The target is the Peptidase A2 domain-containing protein from Archaea, whose name places it in a family of aspartic proteases related to the retroviral ones. Everything below, shapes and binding outcomes alike, comes from computed models, so each effect is a forecast and not a laboratory result.

Target sequence: MTIKIPIEITEEKRCVVNTLIASPFIPKGLPIQFTIDTGSPTTMISEYEAKNTLSIDISKLKRNPKSIGGFGEGTTGAYTLPNICLCLVKEDGGLFQQTFDQILIIEKSKRLDKKKGGKIRKYMIPNVIGVDFFLLSGLKMFIDFKNKIAYFEK

Starting binder sequence: MKEELKKVGLVLAVYFDFEGNKELYDEITEELVEVFGEEFVERAFSILYSMAKPFKGNPEKLEKMAKNLVEFWLEKIEKFEK

Folding the sequences together gives this model.
Amino acid sequence: MTIKIPIEITEEKRCVVNTLIASPFIPKGLPIQFTIDTGSPTTMISEYEAKNTLSIDISKLKRNPKSIGGFGEGTTGAYTLPNICLCLVKEDGGLFQQTFDQILIIEKSKRLDKKKGGKIRKYMIPNVIGVDFFLLSGLKMFIDFKNKIAYFEK
Amino acid sequence: MKEELKKVGLVLAVYFDFEGNKELYDEITEELVEVFGEEFVERAFSILYSMAKPFKGNPEKLEKMAKNLVEFWLEKIEKFEK
């Protein structure tokens, strides 16, 4: 049996996956997009997305005081979002569901960069599907940027 | 009707738009915007349209996707709100 899940390649040349996410800490399943980043060991959601899109009450989550650098300067803390399910749509219209015991919500706000002609810039950490997703799901990834074809398969 | 259940309407509106049923699309979208605000609805639609895009021109797969997403959403509402 072959599972095939489309991956979208954006105009910015990012590979993204469109999902519904559900958790006891997320009142309802909601649409959310992730950027695929095999350089990240873990799947994570930006604090902005968690608060503003998913309506997660961050005050109820365990904060990890051992902050993780690597998303620009100043990424210092994370929250643990336990017990989540991501729902992806397969090529045949069926669903693929992947559960995680936990993912991270990354504390990071916008940053101003005045060196670039005085323009104000916002830096948003994207929601990221990391290596943990691949290890949990057993999915393989195919990407052909030239022909703009990408998908997960199993 | 609960506000949570109205989010199922997000999937239905996108489905009806692909089906060409502008009347139902408009009616559902108007209600969603009134409840959730235009910015939220536009964002959710953007993602759902992207999910539906691979099925453009294949009404059977589009209907299957829409039904499955609605069922998933209803299942999680019931599971996590009880």

The starting design is an 82-residue helical minibinder that meets the target mainly through helices 3 and 4, with a smaller contribution from helix 1. On helix 4, the binder's Phe72 and Leu69 lie against a largely nonpolar surface that includes the target's Leu20, Cys85, Cys87, Val89 and Leu95. Towards the end of that helix, Phe80 reaches the target's Ala22, Ser23 and Pro24. On helix 3, Ile47 meets the target's Asn18, Pro31 and Ile32, while Arg43 hydrogen-bonds to Thr53. Charge matters at the edges: the binder's Lys64 pairs with the target's Asp92, whereas its Lys7, on helix 1, sits close to the target's Lys28, another positive charge.

## Mutant 1: positions 51, 80 and 81

This mutant carries three substitutions: methionine 51 to isoleucine, phenylalanine 80 to tyrosine and glutamate 81 to leucine. In the starting design Met51 touches the target's Asn18 and Thr19, Phe80 touches Ala22, Ser23 and Pro24, and Glu81, in the loop after helix 4, has no steady partner. With all three on the binder, predicted binding goes up against the starting design, and this becomes the best design so far. Ile51 now meets Asn18 and Val89, Tyr80 adds Pro27 to its earlier contacts, and Leu81 also rests on Pro27. A nonpolar leucine probably suits that proline better than a charged glutamate, though the three effects cannot be separated.

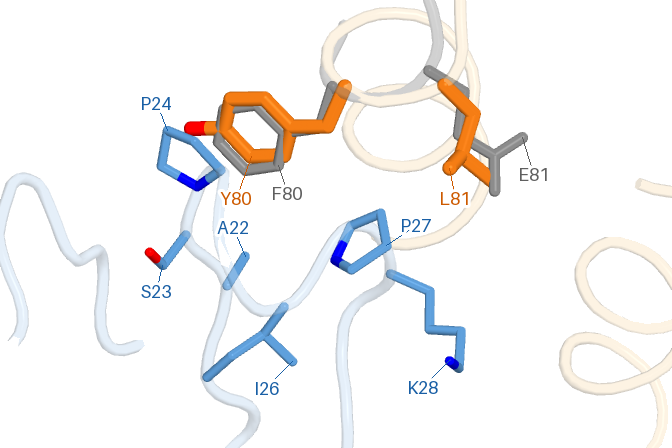
Phenylalanine 80 to tyrosine and glutamate 81 to leucine near the target's Ala22, Ser23, Pro24 and Pro27, with the old side chains gray, the new ones orange and the target's residues blue. Only one of the repeated predictions is pictured each time, with dashes for its possible hydrogen bonds; a bond that most other predictions lack is treated as absent in the text.

## Mutant 2: position 72

The single substitution is phenylalanine 72 to leucine, in helix 4. Phe72 touches the target's Leu20, Cys85, Cys87, Leu95 and Gln97. Within the binder, this change is predicted to decrease affinity for the target by a large margin, so the best design so far stands. Leu72 keeps only Cys87 and Leu95, and contacts from Ala44, Tyr80 and Leu81 to the target's prolines also disappear. The likely reason is size: leucine is smaller than phenylalanine and covers less of this nonpolar surface.

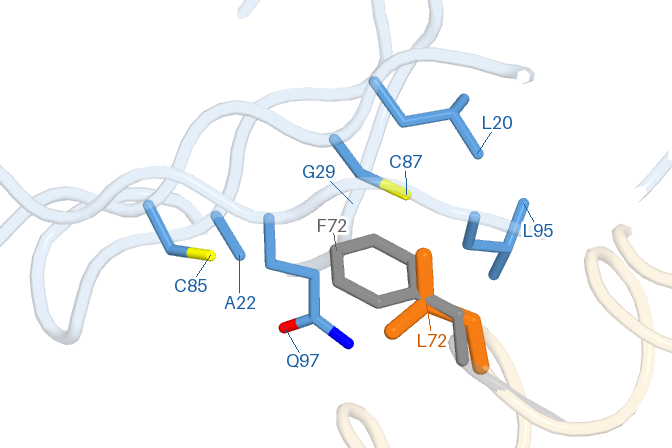
Phenylalanine 72 to leucine, with the target's Leu20, Cys85, Cys87, Leu95 and Gln97 among the residues drawn.

## Mutant 3: positions 4, 51 and 65

Here glutamate 4 becomes glutamine, isoleucine 51 becomes arginine and methionine 65 becomes asparagine. Glu4 pairs its charge with the target's Lys28, Ile51 lies against Asn18 and Val89, and Met65 also covers Val89. Against the best design so far, the trio is predicted to leave a far poorer binder, and it is not carried forward. The model finds no trustworthy placement for the new side chains, so there are no new contacts to read. Putting polar or charged groups beside Val89 is a plausible cause, but the three substitutions share the blame.

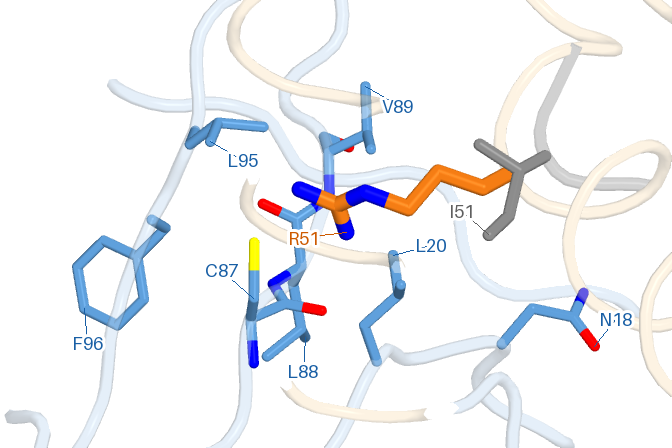
Isoleucine 51 to arginine, with the mutant laid onto the earlier design's pose and the target's Asn18, Leu20, Val89 and Leu95 among the residues drawn.

## Mutant 4: positions 43 and 80

This mutant combines arginine 43 to alanine, in helix 3, with tyrosine 80 to phenylalanine, in helix 4. In the best design so far Arg43 makes only faint contact with the target's Asn52 and Thr53, while Tyr80 touches Ala22, Ser23, Pro24 and Pro27. Binding after the two substitutions is predicted to be weaker, and the best design so far is kept. Ala43 reaches nothing steadily, Phe80 loses Pro27, and Leu81 loses it too. Alanine is too short to replace arginine's reach, which may contribute, but the pair leaves the two effects tangled.

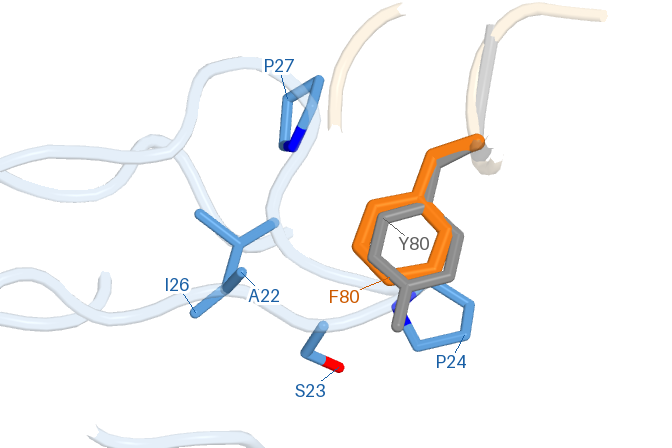
Tyrosine 80 to phenylalanine, with the target's Ala22, Ser23, Pro24 and Pro27 among the residues drawn.

## Mutant 5: positions 61 and 72

Both substitutions are in helix 4: lysine 61 to methionine and phenylalanine 72 to proline. Lys61 lies against the target's Asp92, and Phe72 fills the same nonpolar surface as before. With this pair on the binder, predicted binding falls steeply, and the best design so far is unchanged. Met61 still touches Asp92, but Pro72 touches nothing. Helix 1 shifts its contacts as well: Glu3 and Lys6 gain some, while Lys7 loses its own. Proline is a poor fit within a helix and lacks the aromatic ring, a likely source of the damage, though methionine 61 is not cleared.

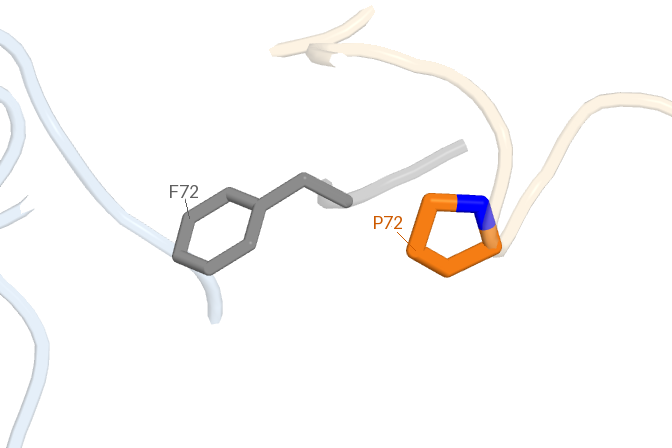
Phenylalanine 72 to proline, with the old binder laid onto the new pose and no target residue close enough to be drawn.

## Mutant 6: position 80

Tyrosine 80 to valine is tested alone. Tyr80 touches the target's Ala22, Ser23, Pro24 and Pro27. Within the binder, this change is predicted to decrease affinity for the target, and it is set aside. Val80 keeps only Pro27. Leu81 loses that same proline, and Glu4 loses its charge pairing with Lys28. Valine is much smaller than tyrosine and has no ring, which probably explains the lost coverage at the end of helix 4.

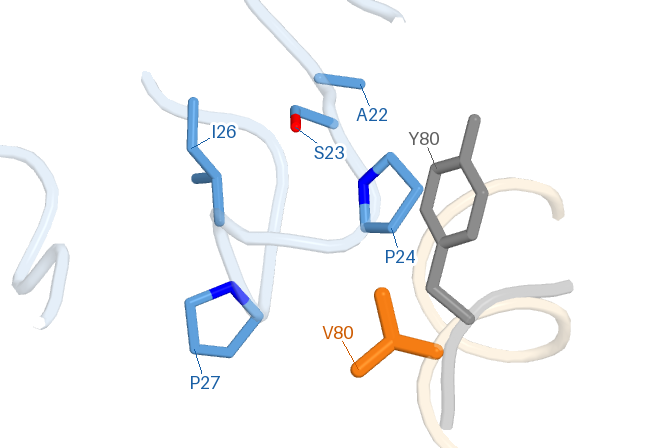
Tyrosine 80 to valine, with the target's Ala22, Ser23, Pro24 and Pro27 among the residues drawn.

## Mutant 7: positions 7 and 54

Two substitutions arrive together: lysine 7 to threonine, in helix 1, and proline 54 to asparagine, in helix 3. Lys7 touches the target's Lys28 and Leu30, with its positive charge close to that of Lys28, while Pro54 rests on Pro6. Against the best design so far, the pair is predicted to leave a better binder, so it becomes the new best. Thr7 still touches Lys28, Asn54 still touches Pro6, and Phe36 gains contact with Lys28. Glu4's charge pairing and Tyr80's contact with Pro27 are lost. Relief of the repulsion between two lysines is a reasonable inference, but asparagine 54 may also contribute.

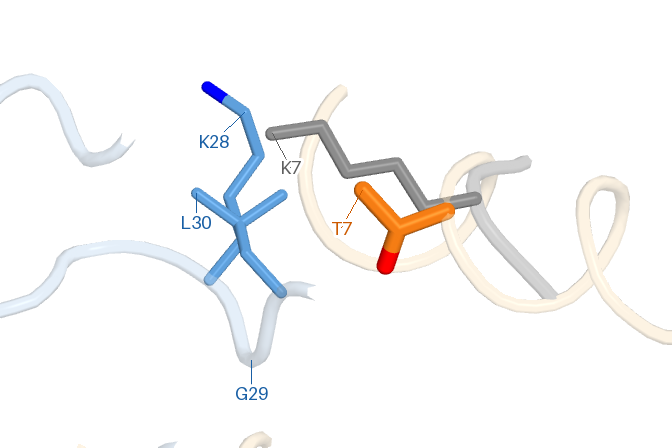
Lysine 7 to threonine beside the target's Lys28, Gly29 and Leu30.

## Mutant 8: positions 43 and 47

Arginine 43 to alanine returns, now with isoleucine 47 to leucine, also in helix 3. In the best design so far Arg43 forms a salt bridge with the target's Glu49 and a hydrogen bond with Thr53, while Ile47 touches Asn18, Pro31, Ile32 and Gln33. Binding after this pair is predicted to be far weaker, and the best design so far remains in place. Leu47 keeps every contact of Ile47, whereas Ala43 has none. Losing the charge pairing with Glu49 fits the result, although a subtler cost from leucine cannot be excluded.

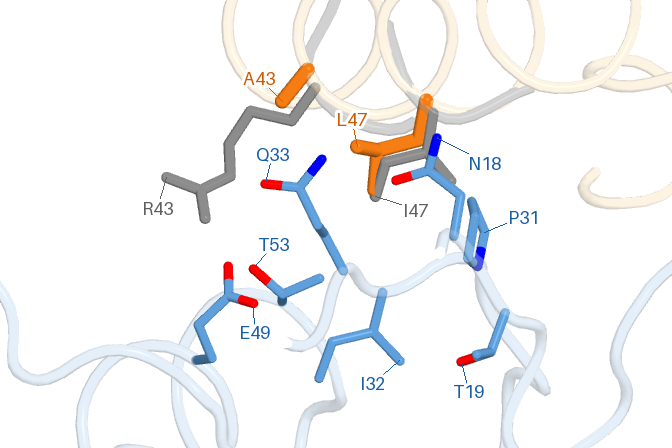
Arginine 43 to alanine and isoleucine 47 to leucine, with the target's Asn18, Pro31, Ile32, Glu49 and Thr53 among the residues drawn.

## Mutant 9: positions 48 and 76

Leucine 48 to glycine, in helix 3, is joined by lysine 76 to arginine, in helix 4. Leu48 rests on the target's Pro31 and Lys76 on Ala22. With both on the binder, predicted binding drops sharply, and neither is carried forward. The model gives no dependable placement to compare. Glycine removes the whole nonpolar side chain facing Pro31, which may matter more than exchanging one positive charge for another, but the pair does not settle it.

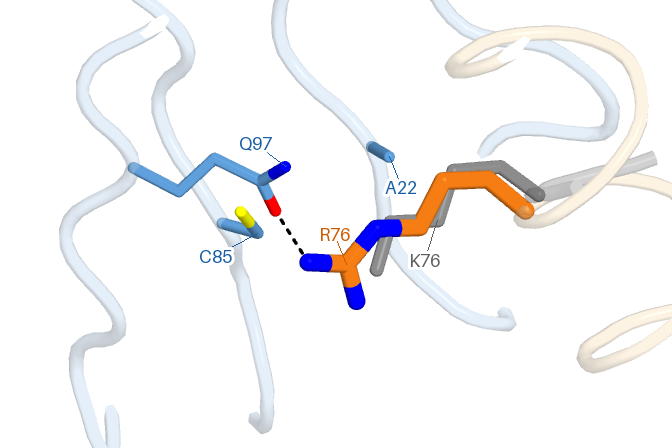
Lysine 76 to arginine near the target's Ala22, Cys85 and Gln97.

## Mutant 10: positions 47 and 73

This mutant has isoleucine 47 to valine and tryptophan 73 to tyrosine. Ile47 touches the target's Asn18, Pro31, Ile32 and Gln33. Trp73, in helix 4, covers Leu20, Gly29, Leu30 and Pro31 and hydrogen-bonds to the backbone of Gly29. Within the binder, the two changes are predicted not to alter affinity noticeably, and the best design so far stays as it was. Val47 gives up only Gln33, and Tyr73 gives up only Pro31, keeping its hydrogen bond. Arg43's salt bridge and Phe72's contact with Leu95 are also lost. Both replacements resemble the originals chemically, which may be why little changes.

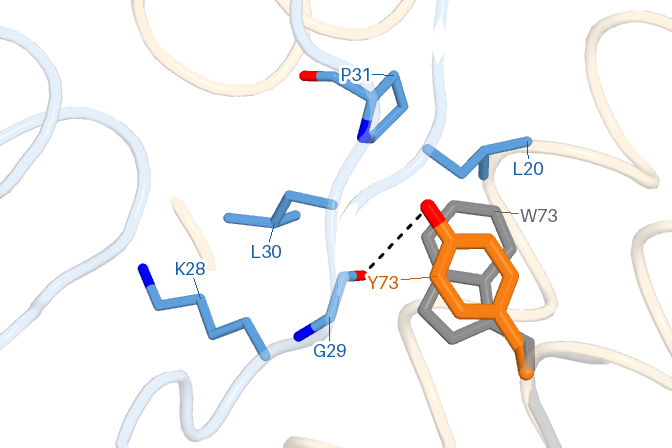
Tryptophan 73 to tyrosine, with the target's Leu20, Gly29, Leu30 and Pro31 among the residues drawn.

## Mutant 11: positions 7 and 47

Threonine 7 to alanine is paired with isoleucine 47 to arginine. Thr7 touches the target's Lys28, and Ile47 sits against Asn18, Pro31, Ile32 and Gln33. Against the best design so far, this pair is predicted to leave a poorer binder, and it is dropped. Yet Arg47 gains a salt bridge with Glu49 and a hydrogen bond to the backbone of Pro31, and Ser50 gains hydrogen bonds to Glu8 and Asn18. Ala7 makes only slight contact with Leu30. The contacts alone do not explain the loss; placing a charge against Pro31 and Ile32 may carry a cost that they do not show.

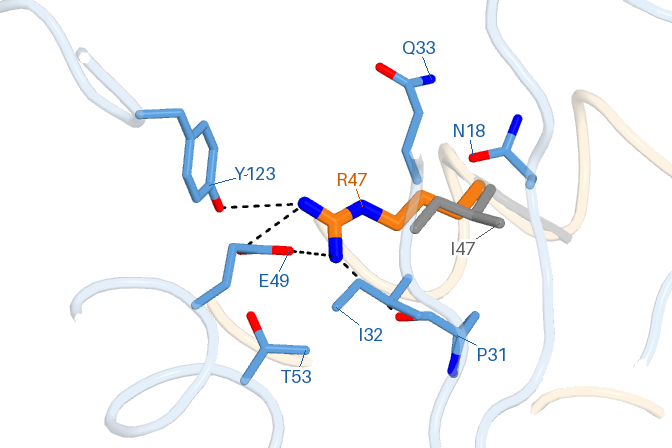
Isoleucine 47 to arginine, with the target's Asn18, Pro31, Ile32 and Glu49 among the residues drawn.

## Mutant 12: positions 44, 65 and 68

Three substitutions come together: alanine 44 to tyrosine, methionine 65 to arginine and asparagine 68 to leucine. Ala44 touches the target's Pro31, Met65 touches Val89, and Asn68 touches Leu95 and hydrogen-bonds to the backbone of Gly93. Binding after this trio is predicted to be much weaker, so the best design so far is retained. No reliable arrangement emerges for the new side chains. Leucine cannot replace asparagine's side-chain hydrogen bond, one possible cost among three that remain unseparated.

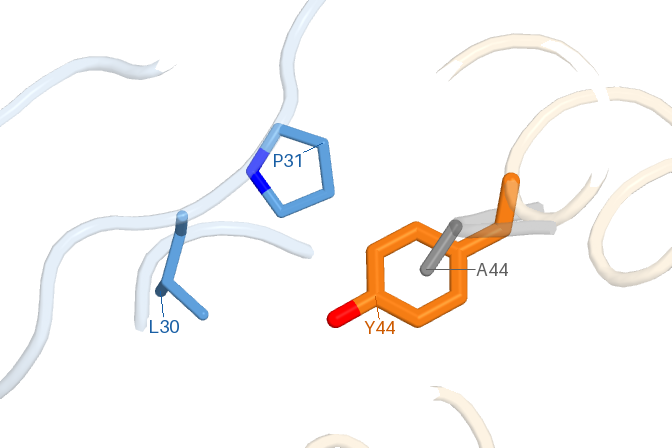
Alanine 44 to tyrosine near the target's Leu30 and Pro31.

## Mutant 13: position 73

Tryptophan 73 to serine is made alone. Trp73 covers the target's Leu20, Gly29, Leu30 and Pro31 and hydrogen-bonds to the backbone of Gly29. With serine on the binder, predicted binding goes up, and this mutant becomes the best design so far. Ser73 keeps the hydrogen bond but none of the packing. Around it, Thr7 gains Leu30, Phe72 gains Gly29 and Lys76 gains Lys28, while Phe36, Phe72 and Tyr80 each lose one contact. The small side chain may leave its neighbors more room to settle.

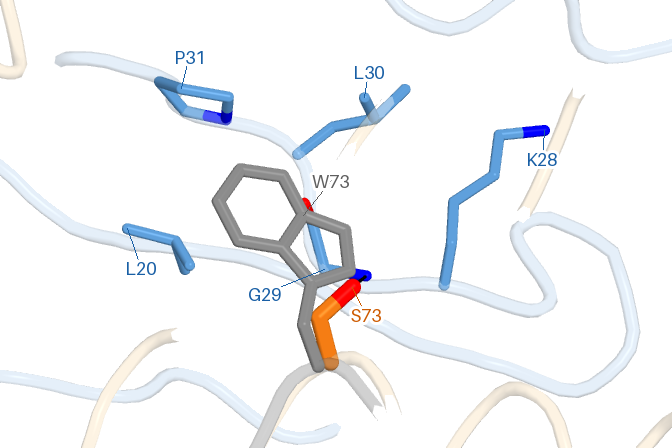
Tryptophan 73 to serine, with the target's Leu20, Gly29, Leu30 and Pro31 among the residues drawn.

## Mutant 14: position 77

Isoleucine 77 to valine is a modest trim in helix 4, where Ile77 touches the target's Lys28. Within the binder, this change is predicted to leave affinity about the same, and the best design so far is kept. Val77 still touches Lys28, and its backbone now hydrogen-bonds with that of Pro27. Glu3 gains a salt bridge with Lys28, while Glu4, Thr7 and Ala44 lose contacts. Valine is nonpolar like isoleucine, which fits the small effect.

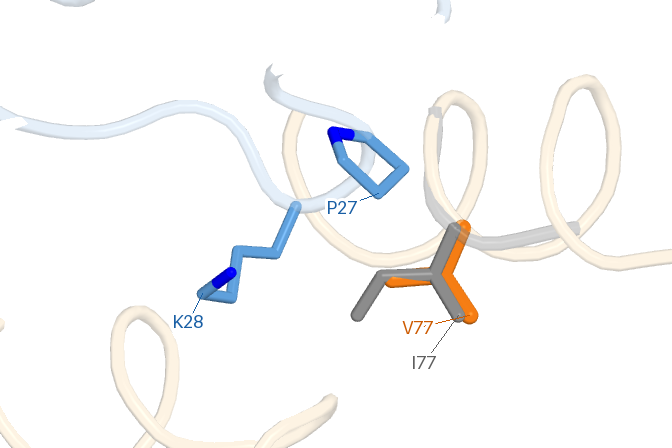
Isoleucine 77 to valine near the target's Pro27 and Lys28.

## Mutant 15: positions 40 and 77

Isoleucine 77 to valine appears again, this time with phenylalanine 40 to isoleucine, in helix 3. Phe40 rests on the target's Leu30 and Ile77 on Lys28. Against the best design so far, the pair is predicted to leave a poorer binder and is not adopted. Ile40 leaves Leu30 and only grazes Asn52, and Ser73 loses its hydrogen bond to Gly29. Since valine 77 alone is nearly neutral, suspicion falls on position 40, where isoleucine lacks the breadth of an aromatic ring.

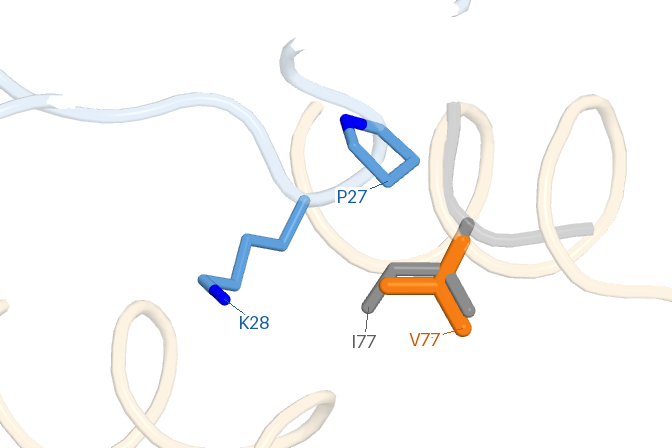
Isoleucine 77 to valine near the target's Pro27 and Lys28, in the mutant that also carries phenylalanine 40 to isoleucine.

## Mutant 16: position 65

Methionine 65 to arginine is now tested by itself. Met65, in helix 4, lies against the target's Val89. Binding after this substitution is predicted to be far weaker, and the best design so far is unchanged. The model offers no convincing placement for Arg65. A positive charge is a poor replacement for a nonpolar side chain facing valine, the likely reason here. The result also makes arginine 65 a probable contributor to the failure of mutant 12, without clearing its two companions.

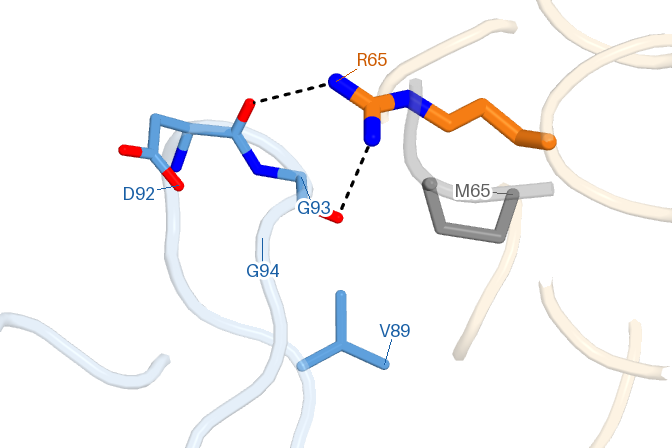
Methionine 65 to arginine, with the target's Val89, Asp92 and Gly93 among the residues drawn.

## Mutant 17: positions 47, 73 and 81

This mutant joins isoleucine 47 to valine, serine 73 to tyrosine and leucine 81 to glutamate. Ile47 touches the target's Asn18, Pro31, Ile32 and Gln33, Ser73 hydrogen-bonds to the backbone of Gly29, and Leu81 rests on Pro27. With all three on the binder, predicted binding goes down, and they are left behind. Val47 loses Gln33. Tyr73 packs against Leu20, Lys28 and Gly29 but loses the hydrogen bond, and Glu81 has no steady partner. A charged glutamate is probably less at home beside Pro27 than leucine, but the drop belongs to the group.

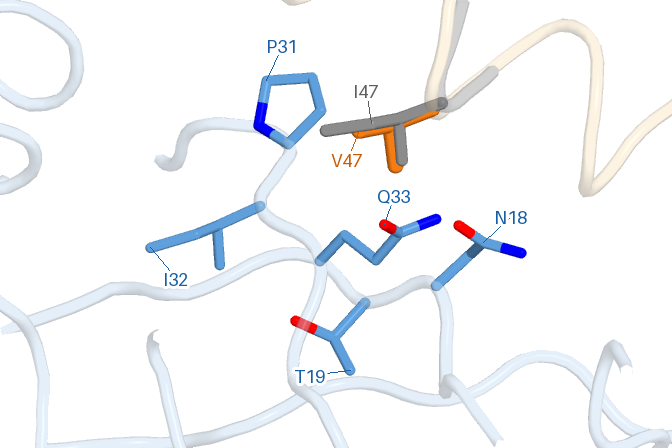
Isoleucine 47 to valine, with the target's Asn18, Pro31, Ile32 and Gln33 among the residues drawn.

## Mutant 18: position 51

Isoleucine 51 to tyrosine stands alone. Ile51, in helix 3, touches the target's Asn18 and Val89. Within the binder, this change is predicted to decrease affinity greatly, so the best design so far holds. Tyr51 nevertheless keeps both contacts and adds a hydrogen bond to the backbone of Asn18. Elsewhere, Glu4 loses Lys28 and Phe72 loses Gly29. The local contacts do not account for so large a fall; tyrosine's greater bulk may disturb the surrounding fit.

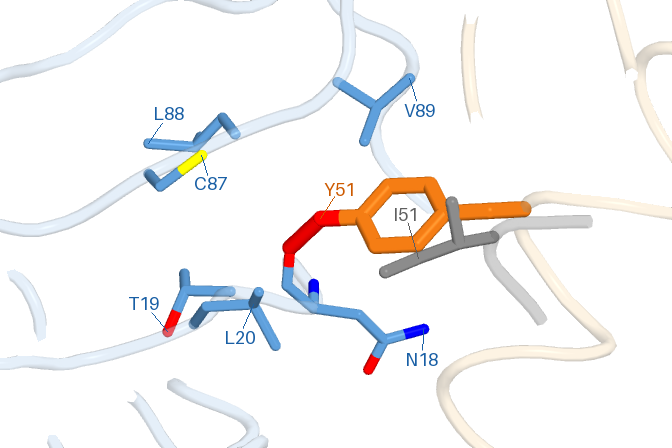
Isoleucine 51 to tyrosine, with the target's Asn18, Leu20 and Val89 among the residues drawn.

## Mutant 19: position 64

Lysine 64 to glutamine removes a positive charge from helix 4. In the best design so far Lys64 touches the target's Gly93, and the salt bridge with Asp92 seen in the starting design is no longer present. Against that design, glutamine is predicted to leave the binder essentially unchanged, so it is not carried forward. Gln64 makes only light contact with Gly93. With no charge pairing left to lose, a neutral side chain may cost little here.

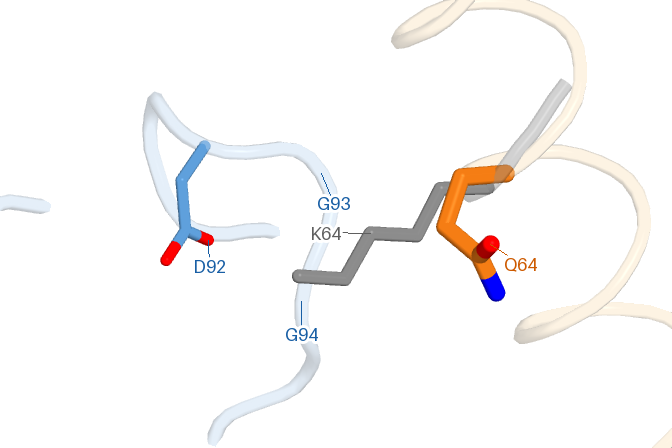
Lysine 64 to glutamine near the target's Asp92, Gly93 and Gly94.

## What this target wants from a binder

The best design overall is mutant 13, carrying isoleucine 51, tyrosine 80, leucine 81, threonine 7, asparagine 54 and serine 73. It is predicted to bind far better than the starting design.

Final binder sequence: MKEELKTVGLVLAVYFDFEGNKELYDEITEELVEVFGEEFVERAFSILYSIAKNFKGNPEKLEKMAKNLVEFSLEKIEKYLK

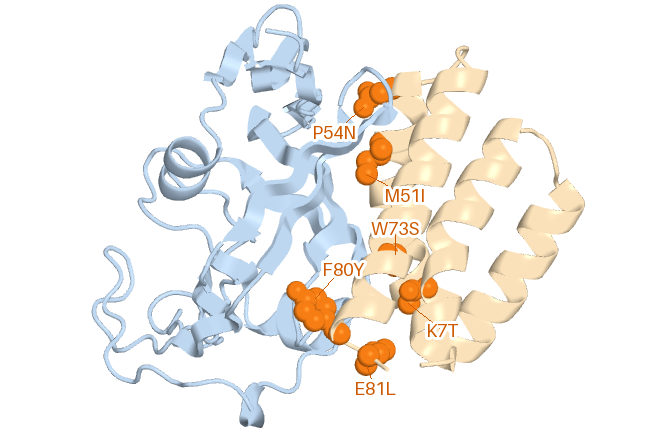
The whole final complex, with the target pale blue, the binder pale orange and the side chains that differ from the start shown as orange spheres.

The predictions favor a nonpolar center on helices 3 and 4, shaped to fit. Position 72 carries much of it and wants phenylalanine: leucine alone is far worse, and proline fails in a pair. Position 65 wants methionine against the target's Val89, and arginine there is strongly disfavored. Position 51 favors isoleucine over the bulkier tyrosine. At position 80, tyrosine is preferred to valine; phenylalanine also looks less suitable, but only from a paired test.

Around this center, the evidence is less direct. Phenylalanine at 40 looks worth keeping, as does arginine at 43, which can pair with the target's Glu49. Position 47 appears to accept valine in one pairing, while leucine and arginine occur only in losing combinations. Leucine at 81 and threonine at 7 belong to favorable groups, consistent with a nonpolar partner for Pro27 and no extra positive charge near Lys28.

Bigger is not always better. Serine at 73 is favored over tryptophan, keeping a hydrogen bond to the backbone of Gly29 with far less bulk. Positions 64 and 77 tolerate the mild changes tried. The main things to avoid are charge facing Val89, lost aromatic coverage at 72 and 80, and the assumption that an added contact guarantees stronger predicted binding.